The target was a DUF1840 domain-containing protein from Pseudomonadota.

Target sequence: MLYKFKSKAAADLIMLEPQGRQILEIIGKTPGSNGIVTAAQIPGAISALEAAVAASEAQPPAQEGKEAEDEDDQGNRAESVKLRQRAAPFIDMLRKSAAEQADVVWGV

Starting nanobody binder, numbered sequentially along the chain: EVQLVESGGGLVQPGRSLTLSCAASGFIVSLNIVGWYRQAPGKQRELVAAIQFDDTEYADSVKGRFTISRDNAKNSIYLQMNSLRPEDTALYYCAAWLNYDNRWYWGQGTQVTVSS

Structure prediction before any mutation:
């Protein structure tokens, strides 16, 4: 199943199920077939997502080897880049929606 | 113009393998959600596998047997189908969701038949 998020302020956003589930859990929503982030909830949702991205990027390197810190440390950096990459389109949708006091919905 | 062209379908025996290919044009595969759907006679079209960035999703019925992959240089996606079963018999579609168009694009489909 794919998630399809909708807002009157933005184009529809489709996500793969595991990534949509992760995003919804971060913002404190129950992952499911439908739901809503109201305009009033958007500032908190953005803050939660930005905090999760920051926490993900602050993880230390997986192993030693200082000469490998630029390229061989890609495991930890790859995971933090993935969360930022996944979250960025949803944060953009939330920001556009907040500017027009629009809700973000899915499953409808 | 957006086009998706599937190939690689055919008749195979149960337990064998098959690779589907989808050549895309008119959009960049790596920047969009792309994947494979299938439809068996009398059934609804269902998602088989999808890829977005480096993330993948699989239908439960194909996990561990099917693998989606992407070749950005060829602007193509593939579906490696291993341990094929009669239940995998369907018309397989390459599909893409283009965000700015707010719609799905579909290929014509390629038939996969798994039979003794």
């Amino acid at each position: 199943m794919l998630y399809k998020f909708k807002s009157k302020a933005a184009a529809d956003l489709i996500m793969l199920e595991p990534q949509g589930r992760q995003i919804l859990e971060i913002i404190g929503k129950t992952p499911g077939s439908n739901g809503i982030v109201t305009a009033a909830q958007i500032p908190g949702a953005i803050s939660a997502l930005e905090a999760a991205v920051a926490a993900s990027e602050a993880q230390p390197p997986a192993q030693e080897g200082k000469e490998a810190e630029d390229e061989d440390d890609q495991g930890n950096r790859a995971e933090s880049v993935k969360l930022r990459q996944r979250a960025a389109p949803f944060i953009d949708m939330l920001r556009k929606s907040a500017a027009e006091q629009a809700d973000v919905v899915w499953g409808v | 113009e957006v086009q998706l062209v599937e190939s690689g379908g055919g008749l195979v025996q149960p337990g064998r393998s098959l690779t589907l290919s989808c050549a895309a044009s008119g959009f960049i595969v790596s920047l969009n959600i792309v994947g494979w759907y299938r439809q068996a006679p009398g059934k609804q079209r269902e998602l088989v596998a999808a890829i977005q960035f480096d993330d993948t999703e699989y239908a439960d019925s194909v996990k561990g047997r099917f693998t989606i992959s992407r070749d950005n240089a060829k602007n193509s996606i593939y579906l490696q189908m291993n341990s094929l079963r009669p239940e995998d018999t369907a018309l397989y579609y390459c599909a893409a969701w283009l965000n700015y168009d707010n719609r799905w694009y579909w290929g014509q489909g390629t038939q996969v038949t798994v039979s003794s």

All structures and binding outcomes described here were computed, not measured.

## Mutant 1: position 55

Changing the binder's CDR2 residue Asp55 to Glu was predicted to diminish binding, so the starting design remained the template. Asp55 had formed a salt bridge with target Arg86 and rested against target Gln19. The mutant could not be placed reliably on the target. Because Glu keeps the charge and adds one methylene, the result suggested that side-chain length mattered here.

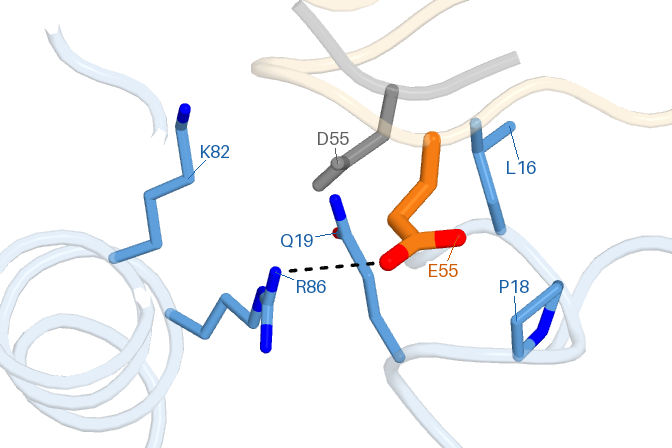
Asp55 to Glu near target Gln19 and Arg86, with the old side chain in gray, the new one in orange and target residues in blue. Throughout, dashed lines are the polar contacts of just the one model drawn; the description keeps to bonds found in a majority of the models.

## Mutant 2: positions 53, 55 and 102

With Phe53 to Tyr and Asp55 to Thr in CDR2, plus Asn102 to Lys in CDR3, predicted affinity was lower. In the template, Phe53 lay against target Gln85 and Asn102 against target Asp12. No dependable complex emerged for the mutant. Neutral Thr cannot form the salt bridge to target Arg86, a plausible cost, although the three effects were not separable.

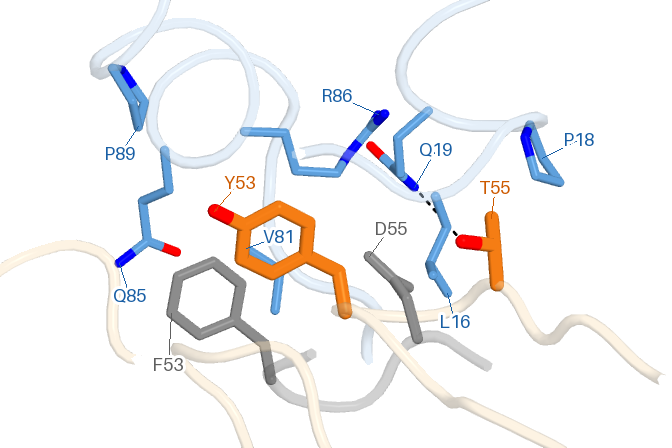
Asp55 to Thr and Phe53 to Tyr, with target Gln19, Gln85 and Arg86.

## Mutant 3: position 102

The single substitution Asn102 to Asp was predicted to diminish binding. It replaced a neutral amide touching target Asp12 with a carboxylate of nearly the same shape. Repulsion between the two acids may have contributed, but the mutant's modelled position was too uncertain to show this.

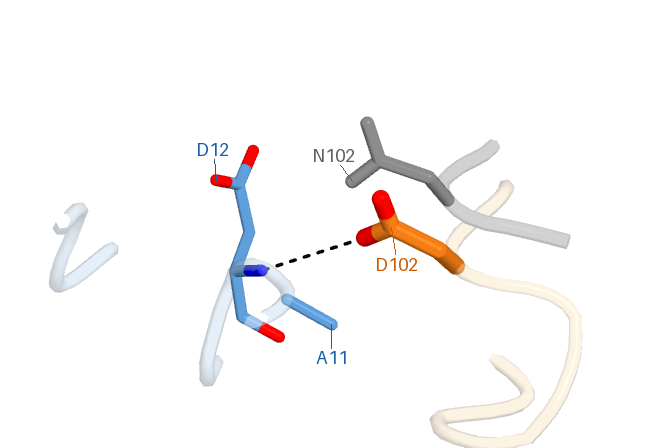
Asn102 to Asp beside target Ala11 and Asp12.

## Mutant 4: positions 33, 50 and 102

Combining Ile33 to Leu, Ala50 to Val and Asn102 to Arg, one in each CDR, gave lower predicted affinity. Binder Ile33 had packed against target Ile14, while Ala50 only grazed target Leu16. The new contacts could not be established. As with Lys earlier, a positive charge near target Asp12 was not enough to make the combination favorable.

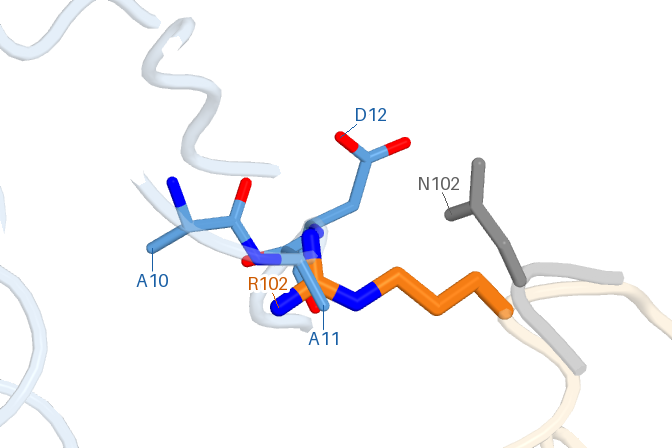
Asn102 to Arg near target Ala11 and Asp12, with the mutant overlaid on the template's pose.

## Mutant 5: positions 33, 55 and 97

Ile33 to Trp, Asp55 to Leu and Trp97 to Asn were together predicted to diminish binding. Trp97, in CDR3, had covered target Lys4 and Ile14, a surface that small, polar Asn would probably bury less well. Leu also removed the charge paired with target Arg86. Either loss could have mattered, and the prediction settled on no clear binding mode.

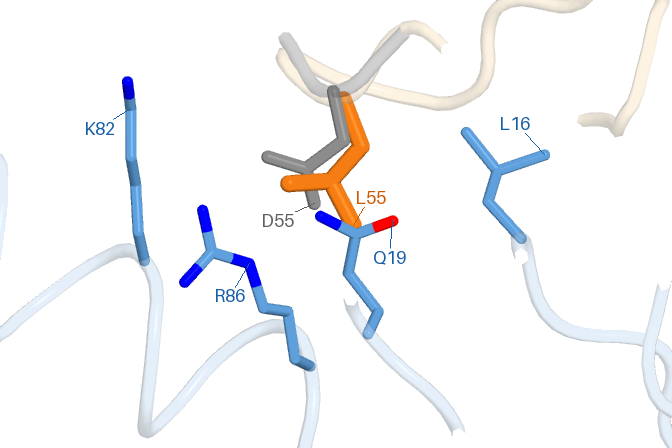
Asp55 to Leu near target Gln19 and Arg86, superimposed on the template's pose.

## Mutant 6: positions 57 and 99

After Glu57 to Ile in CDR2 and Asn99 to Trp in CDR3, predicted affinity was lower. Glu57 had hydrogen-bonded to the backbone of target Met1 and Glu17 and also contacted Leu16 and Pro18, whereas Asn99 scarcely reached target Asp12. Ile removed a like charge near target Glu17, but its side chain cannot hydrogen-bond. Without a trustworthy structure, that trade could not be distinguished from the added bulk at 99.

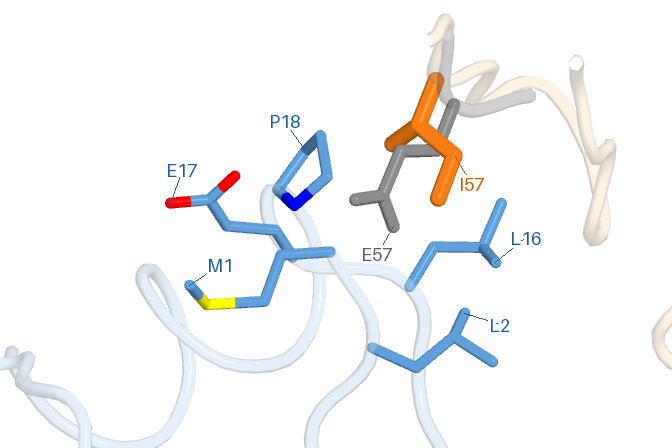
Glu57 to Ile among target Met1, Leu16, Glu17 and Pro18.

## Mutant 7: positions 56, 57 and 104

A mutant carrying Thr56 to Trp, Glu57 to His and Trp104 to Phe had lower predicted affinity. Thr56 in CDR2 had brushed target Leu16 and Pro18, and Trp104 in CDR3 had leaned on target Leu2. The mutant's orientation was unresolved. Possible causes included crowding at 56, disrupted hydrogen bonds at 57 and the smaller ring at 104.

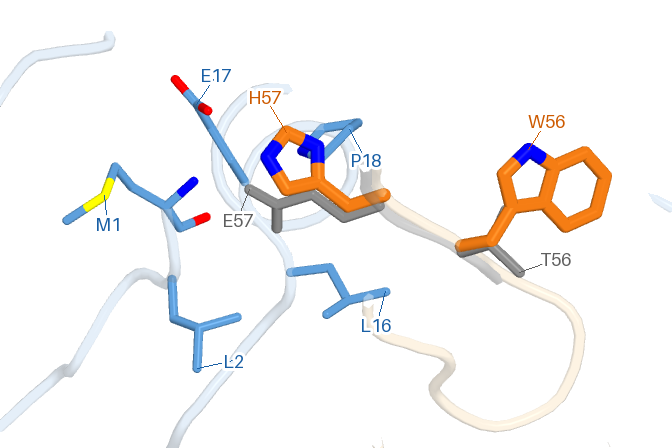
Glu57 to His and Thr56 to Trp, with target Met1, Leu16, Glu17 and Pro18.

## Mutant 8: position 99

On its own, Asn99 to Gln was predicted to boost binding. Where Asn had made only glancing contact with target Asp12, Gln formed a hydrogen bond to that residue's backbone. Both side chains end in an amide, so the extra methylene probably supplied the necessary reach. This mutant became the template.

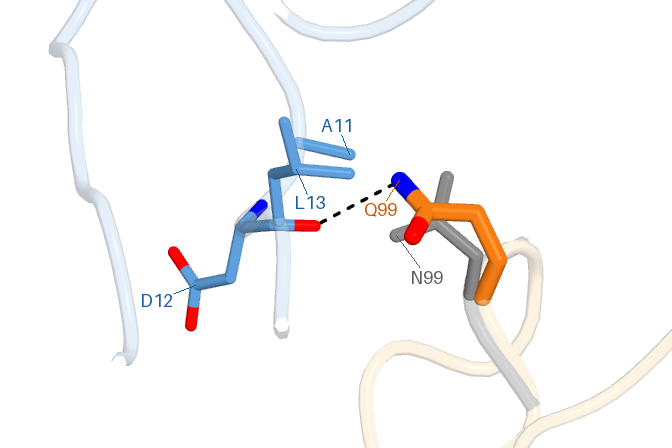
Asn99 to Gln alongside target Ala11, Asp12 and Leu13.

## Mutant 9: positions 51, 55 and 97

Ile51 to Glu, Asp55 to Gly and Trp97 to Phe were jointly predicted to diminish binding sharply. In the new template, Ile51 of CDR2 lightly touched target Leu16, and Trp97 lay on target Asp12 and Ile14. The mutant had no credible placement. It put a charge at a hydrophobic position, deleted the partner of target Arg86 and shrank an aromatic side chain, any of which might have been costly.

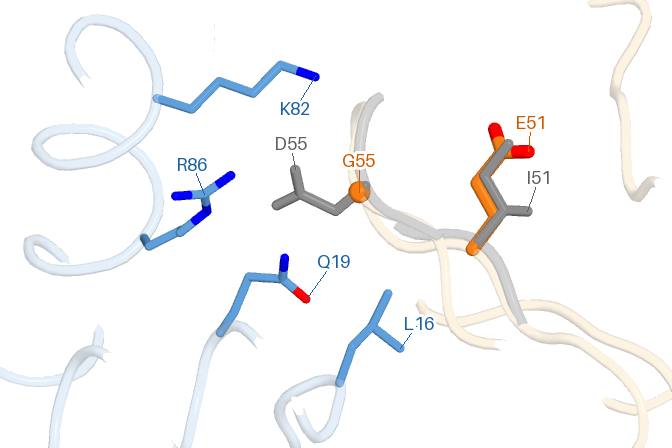
Asp55 to Gly and Ile51 to Glu, overlaid on the template's pose near target Leu16, Gln19 and Arg86.

## Mutant 10: position 33

When Ile33 to Trp was tested alone in CDR1, predicted affinity was much lower. Ile had fitted against target Ile14, and with Trp the complex could no longer be modelled with confidence. Both residues are hydrophobic, so the likely problem was an indole too large for the space beside the target's strand.

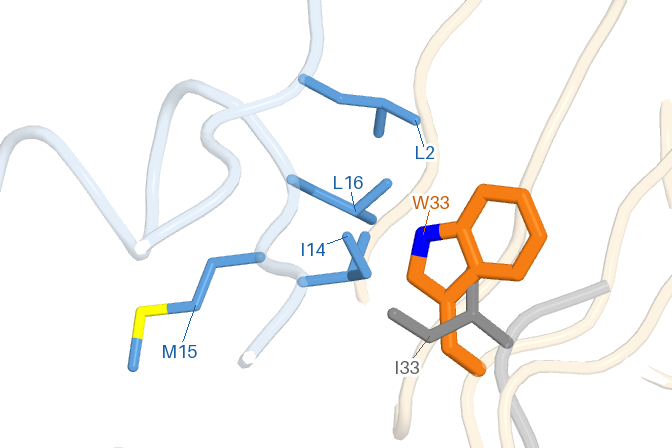
Ile33 to Trp facing target Ile14, Met15 and Leu16.

## Mutant 11: positions 53, 55 and 57

Three CDR2 substitutions, Phe53 to Leu, Asp55 to Asn and Glu57 to Trp, left predicted affinity far lower. They removed the ring on target Gln85, the charge facing target Arg86 and the acid at the position bonded to the target backbone. No reliable replacement contacts were obtained, and the loss could not be assigned to one substitution.

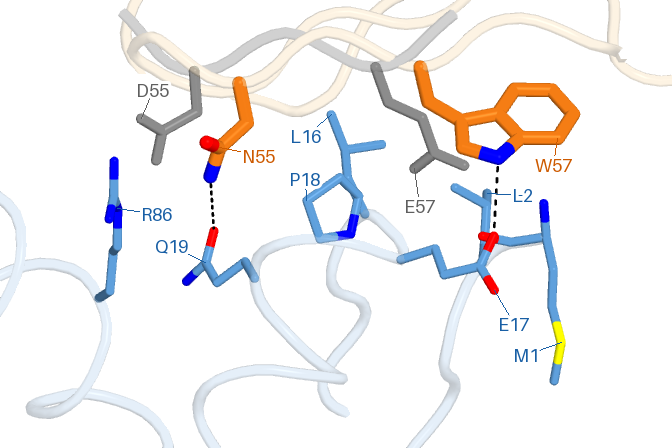
Glu57 to Trp and Asp55 to Asn, with target Met1, Glu17, Gln19 and Arg86.

## Mutant 12: positions 53, 57 and 97

The set of Phe53 to Tyr, Glu57 to Asp and Trp97 to Leu was predicted to diminish binding. Leu offered less surface than Trp for target Asp12 and Ile14, Asp had less reach toward target Met1 and Glu17, and Tyr added a hydroxyl near target Gln85. The binding geometry was uncertain, leaving the responsible change unidentified.

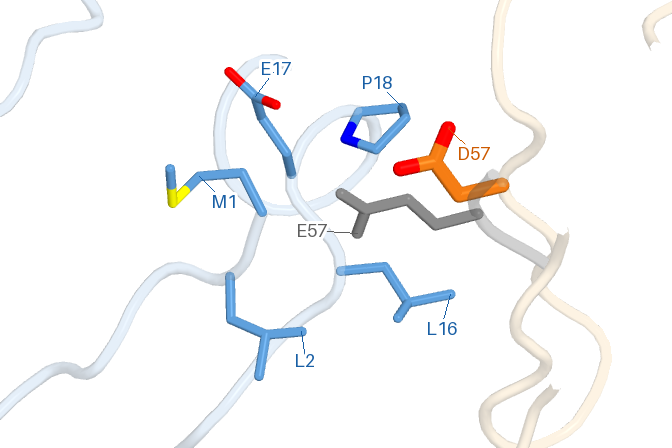
Glu57 to Asp near target Met1, Glu17 and Pro18.

## Mutant 13: positions 29 and 101

With Val29 to Ser in CDR1 and Asp101 to Glu in CDR3, predicted affinity was higher. Neither position touched the target consistently before or after, so direct contacts did not explain the result. Elsewhere, binder Leu31 gained packing against target Pro89, Ile33 reached target Leu16, and Gln52 formed a hydrogen bond to the backbone of target Ile14. The loops may have settled differently. Both substitutions entered the template.

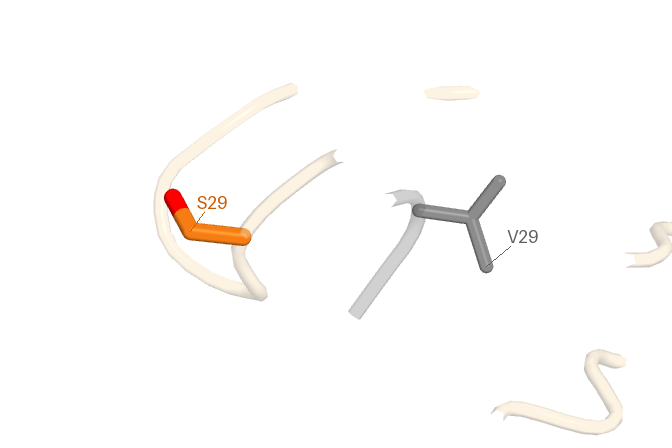
Val29 to Ser, with the previous binder laid onto the new pose and no target residue near enough to draw.

## Mutant 14: positions 28, 57 and 99

Ile28 to Leu, Glu57 to Asp and Gln99 to Arg were together predicted to boost binding. Arg99 kept the hydrogen bond to the backbone of target Asp12, added one to that of Ala11 and lay against Leu13. Its long side chain and multiple hydrogen-bond donors appeared well suited to this stretch of the target.

Binder Asp57 lost the backbone bonds made by Glu, retaining contact with target Pro18 and a like charge near target Glu17. Position 28, in CDR1, made no lasting contact in either form. Arg99 was thus the most plausible source of the gain, though it was not tested alone. All three substitutions were carried forward.

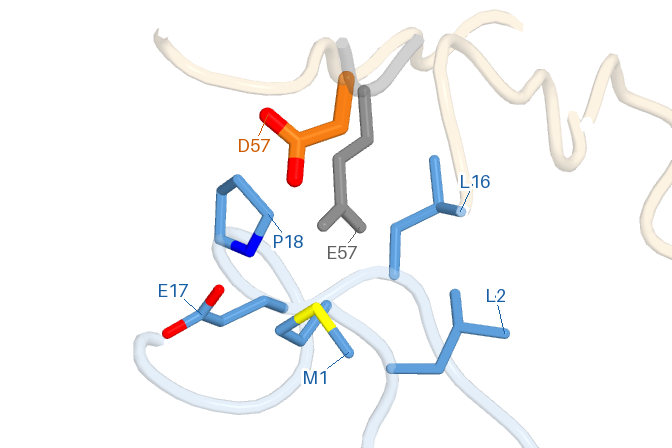
Glu57 to Asp shown with target Met1, Leu16, Glu17 and Pro18.

## Mutant 15: positions 97, 99 and 100

Within CDR3, Trp97 to Tyr, Arg99 to Ser and Tyr100 to Arg gave lower predicted affinity than the updated template. Trp97 had spanned target Leu13 and Ile14, but Tyr kept only Ile14. Ser99 merely skimmed target Ala11 and Asp12, without the backbone hydrogen bonds, and Arg100 lost the packing that Tyr had made on target Ala11. All three positions gave up contact, so the cost may have been shared.

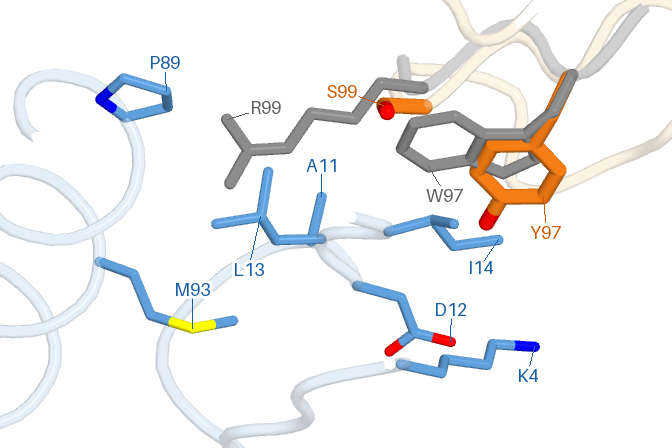
Arg99 to Ser and Trp97 to Tyr along target Ala11, Asp12, Leu13 and Ile14.

## Mutant 16: positions 57 and 99

Pairing Asp57 to Glu with Arg99 to Ser was predicted to diminish binding greatly. Glu57 recovered a hydrogen bond to the backbone of target Glu17 and packing on Leu16, although the like charges remained close. Ser99 again made only marginal contact with target Ala11 and Asp12. The result suggested that the interactions of Arg99 outweighed anything regained at 57.

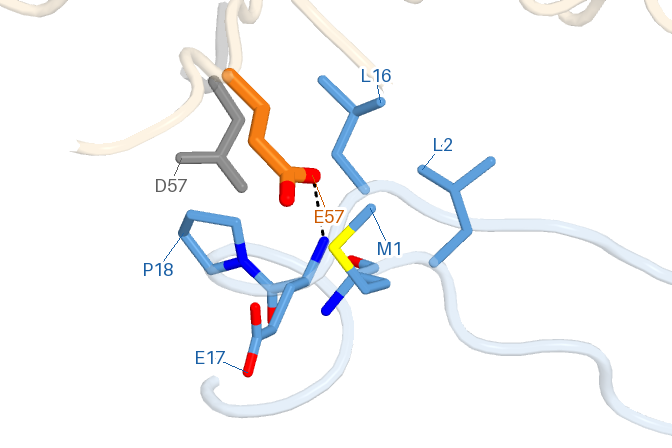
Asp57 to Glu next to target Leu16, Glu17 and Pro18.

## Mutant 17: positions 57 and 104

For Asp57 to Trp with Trp104 to Tyr, predicted affinity was lower. Trp57 removed the like charge near target Glu17 and spread over Met1, Leu16 and Pro18. Tyr104, however, hardly reached target Leu2 and Ile14, both of which the larger indole had covered. Weaker packing on these strand residues seemed the likelier cause, though a penalty from Trp57 could not be excluded.

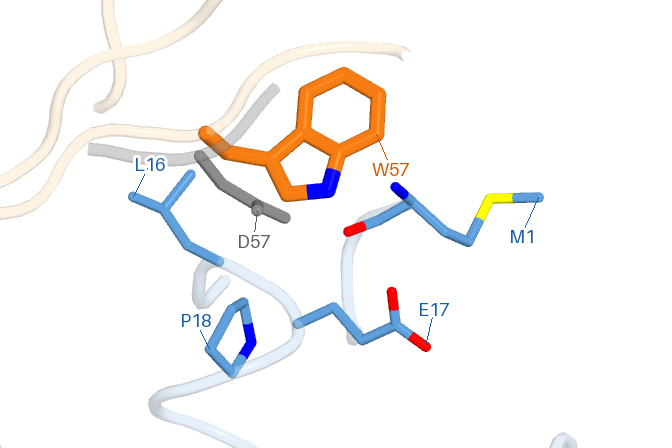
Asp57 to Trp with target Met1, Leu16, Glu17 and Pro18.

## Mutant 18: positions 57 and 99

The substitutions Asp57 to Gly and Arg99 to Phe were predicted to diminish binding. Gly57 gave up the contact with target Pro18 and only grazed Met1 and Leu16. Phe99 still rested on target Leu13 but made no hydrogen bonds to the Ala11 and Asp12 backbone. Packing alone may have been insufficient at 99, although the loss at 57 could also have contributed.

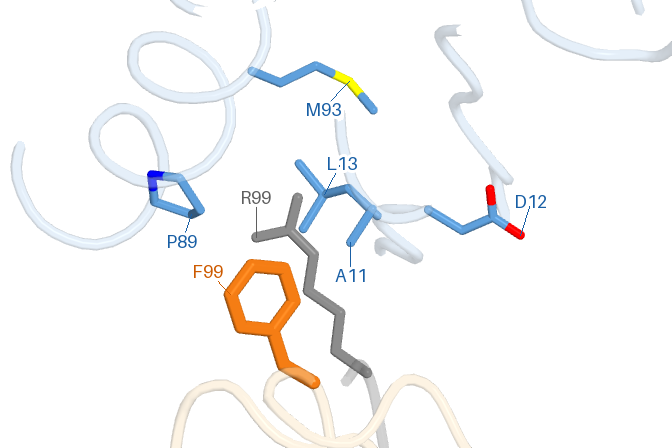
Arg99 to Phe near target Ala11, Asp12 and Leu13.

## Final design

Mutant 14 was the best design overall, with far higher predicted affinity than the starting nanobody and an interface modelled with moderate confidence. It carried Ile28 to Leu, Val29 to Ser, Glu57 to Asp, Asn99 to Arg (by way of Gln) and Asp101 to Glu.

Final sequence: EVQLVESGGGLVQPGRSLTLSCAASGFLSSLNIVGWYRQAPGKQRELVAAIQFDDTDYADSVKGRFTISRDNAKNSIYLQMNSLRPEDTALYYCAAWLRYENRWYWGQGTQVTVSS

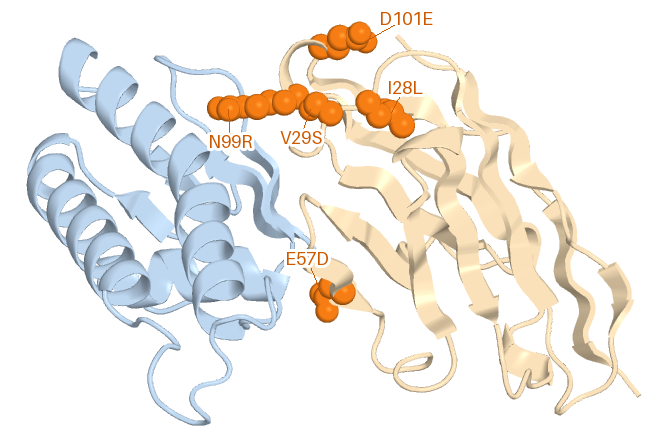
The final complex, with the target in pale blue, the binder in pale orange and side chains that differ from the start as orange spheres.

## What the predictions favored

The predictions favored a binder that followed the target from the Ala11 and Asp12 loop along the Leu13 to Leu16 strand, combining backbone hydrogen bonds with hydrophobic packing. The clearest preference was for a long hydrogen-bond donor at binder position 99: Gln improved on Asn in isolation, and Arg was present in the best design. Binder Gln52 bonded to the backbone of target Ile14 and Leu16, while neutral Asn102 bonded to target Asp12.

Packing came from a compact aliphatic Ile33 on target Ile14, Met15 and Leu16, and from large aromatics, with Trp97 on target Leu13 and Ile14 and Trp104 on target Leu2 and Ile14. Binder Tyr100 and framework Leu47 added contacts with target Ala11 and Leu2, respectively. On the helical surface, binder Leu31 met target Pro89, Phe53 met target Gln85, and the short acid Asp55 paired with target Arg86. Every template kept an acid at 57, although the backbone bonds of Glu57 were dispensable in the best design.

Single substitutions argued against Trp at 33, Glu at 55 and Asp at 102. Combined substitutions argued, less directly, against removing the charge at 55, shrinking Trp97 or Trp104, and replacing Arg99 with a short or nonpolar side chain. Positions without steady target contact also merited attention, since the paired change at 29 and 101 raised predicted affinity.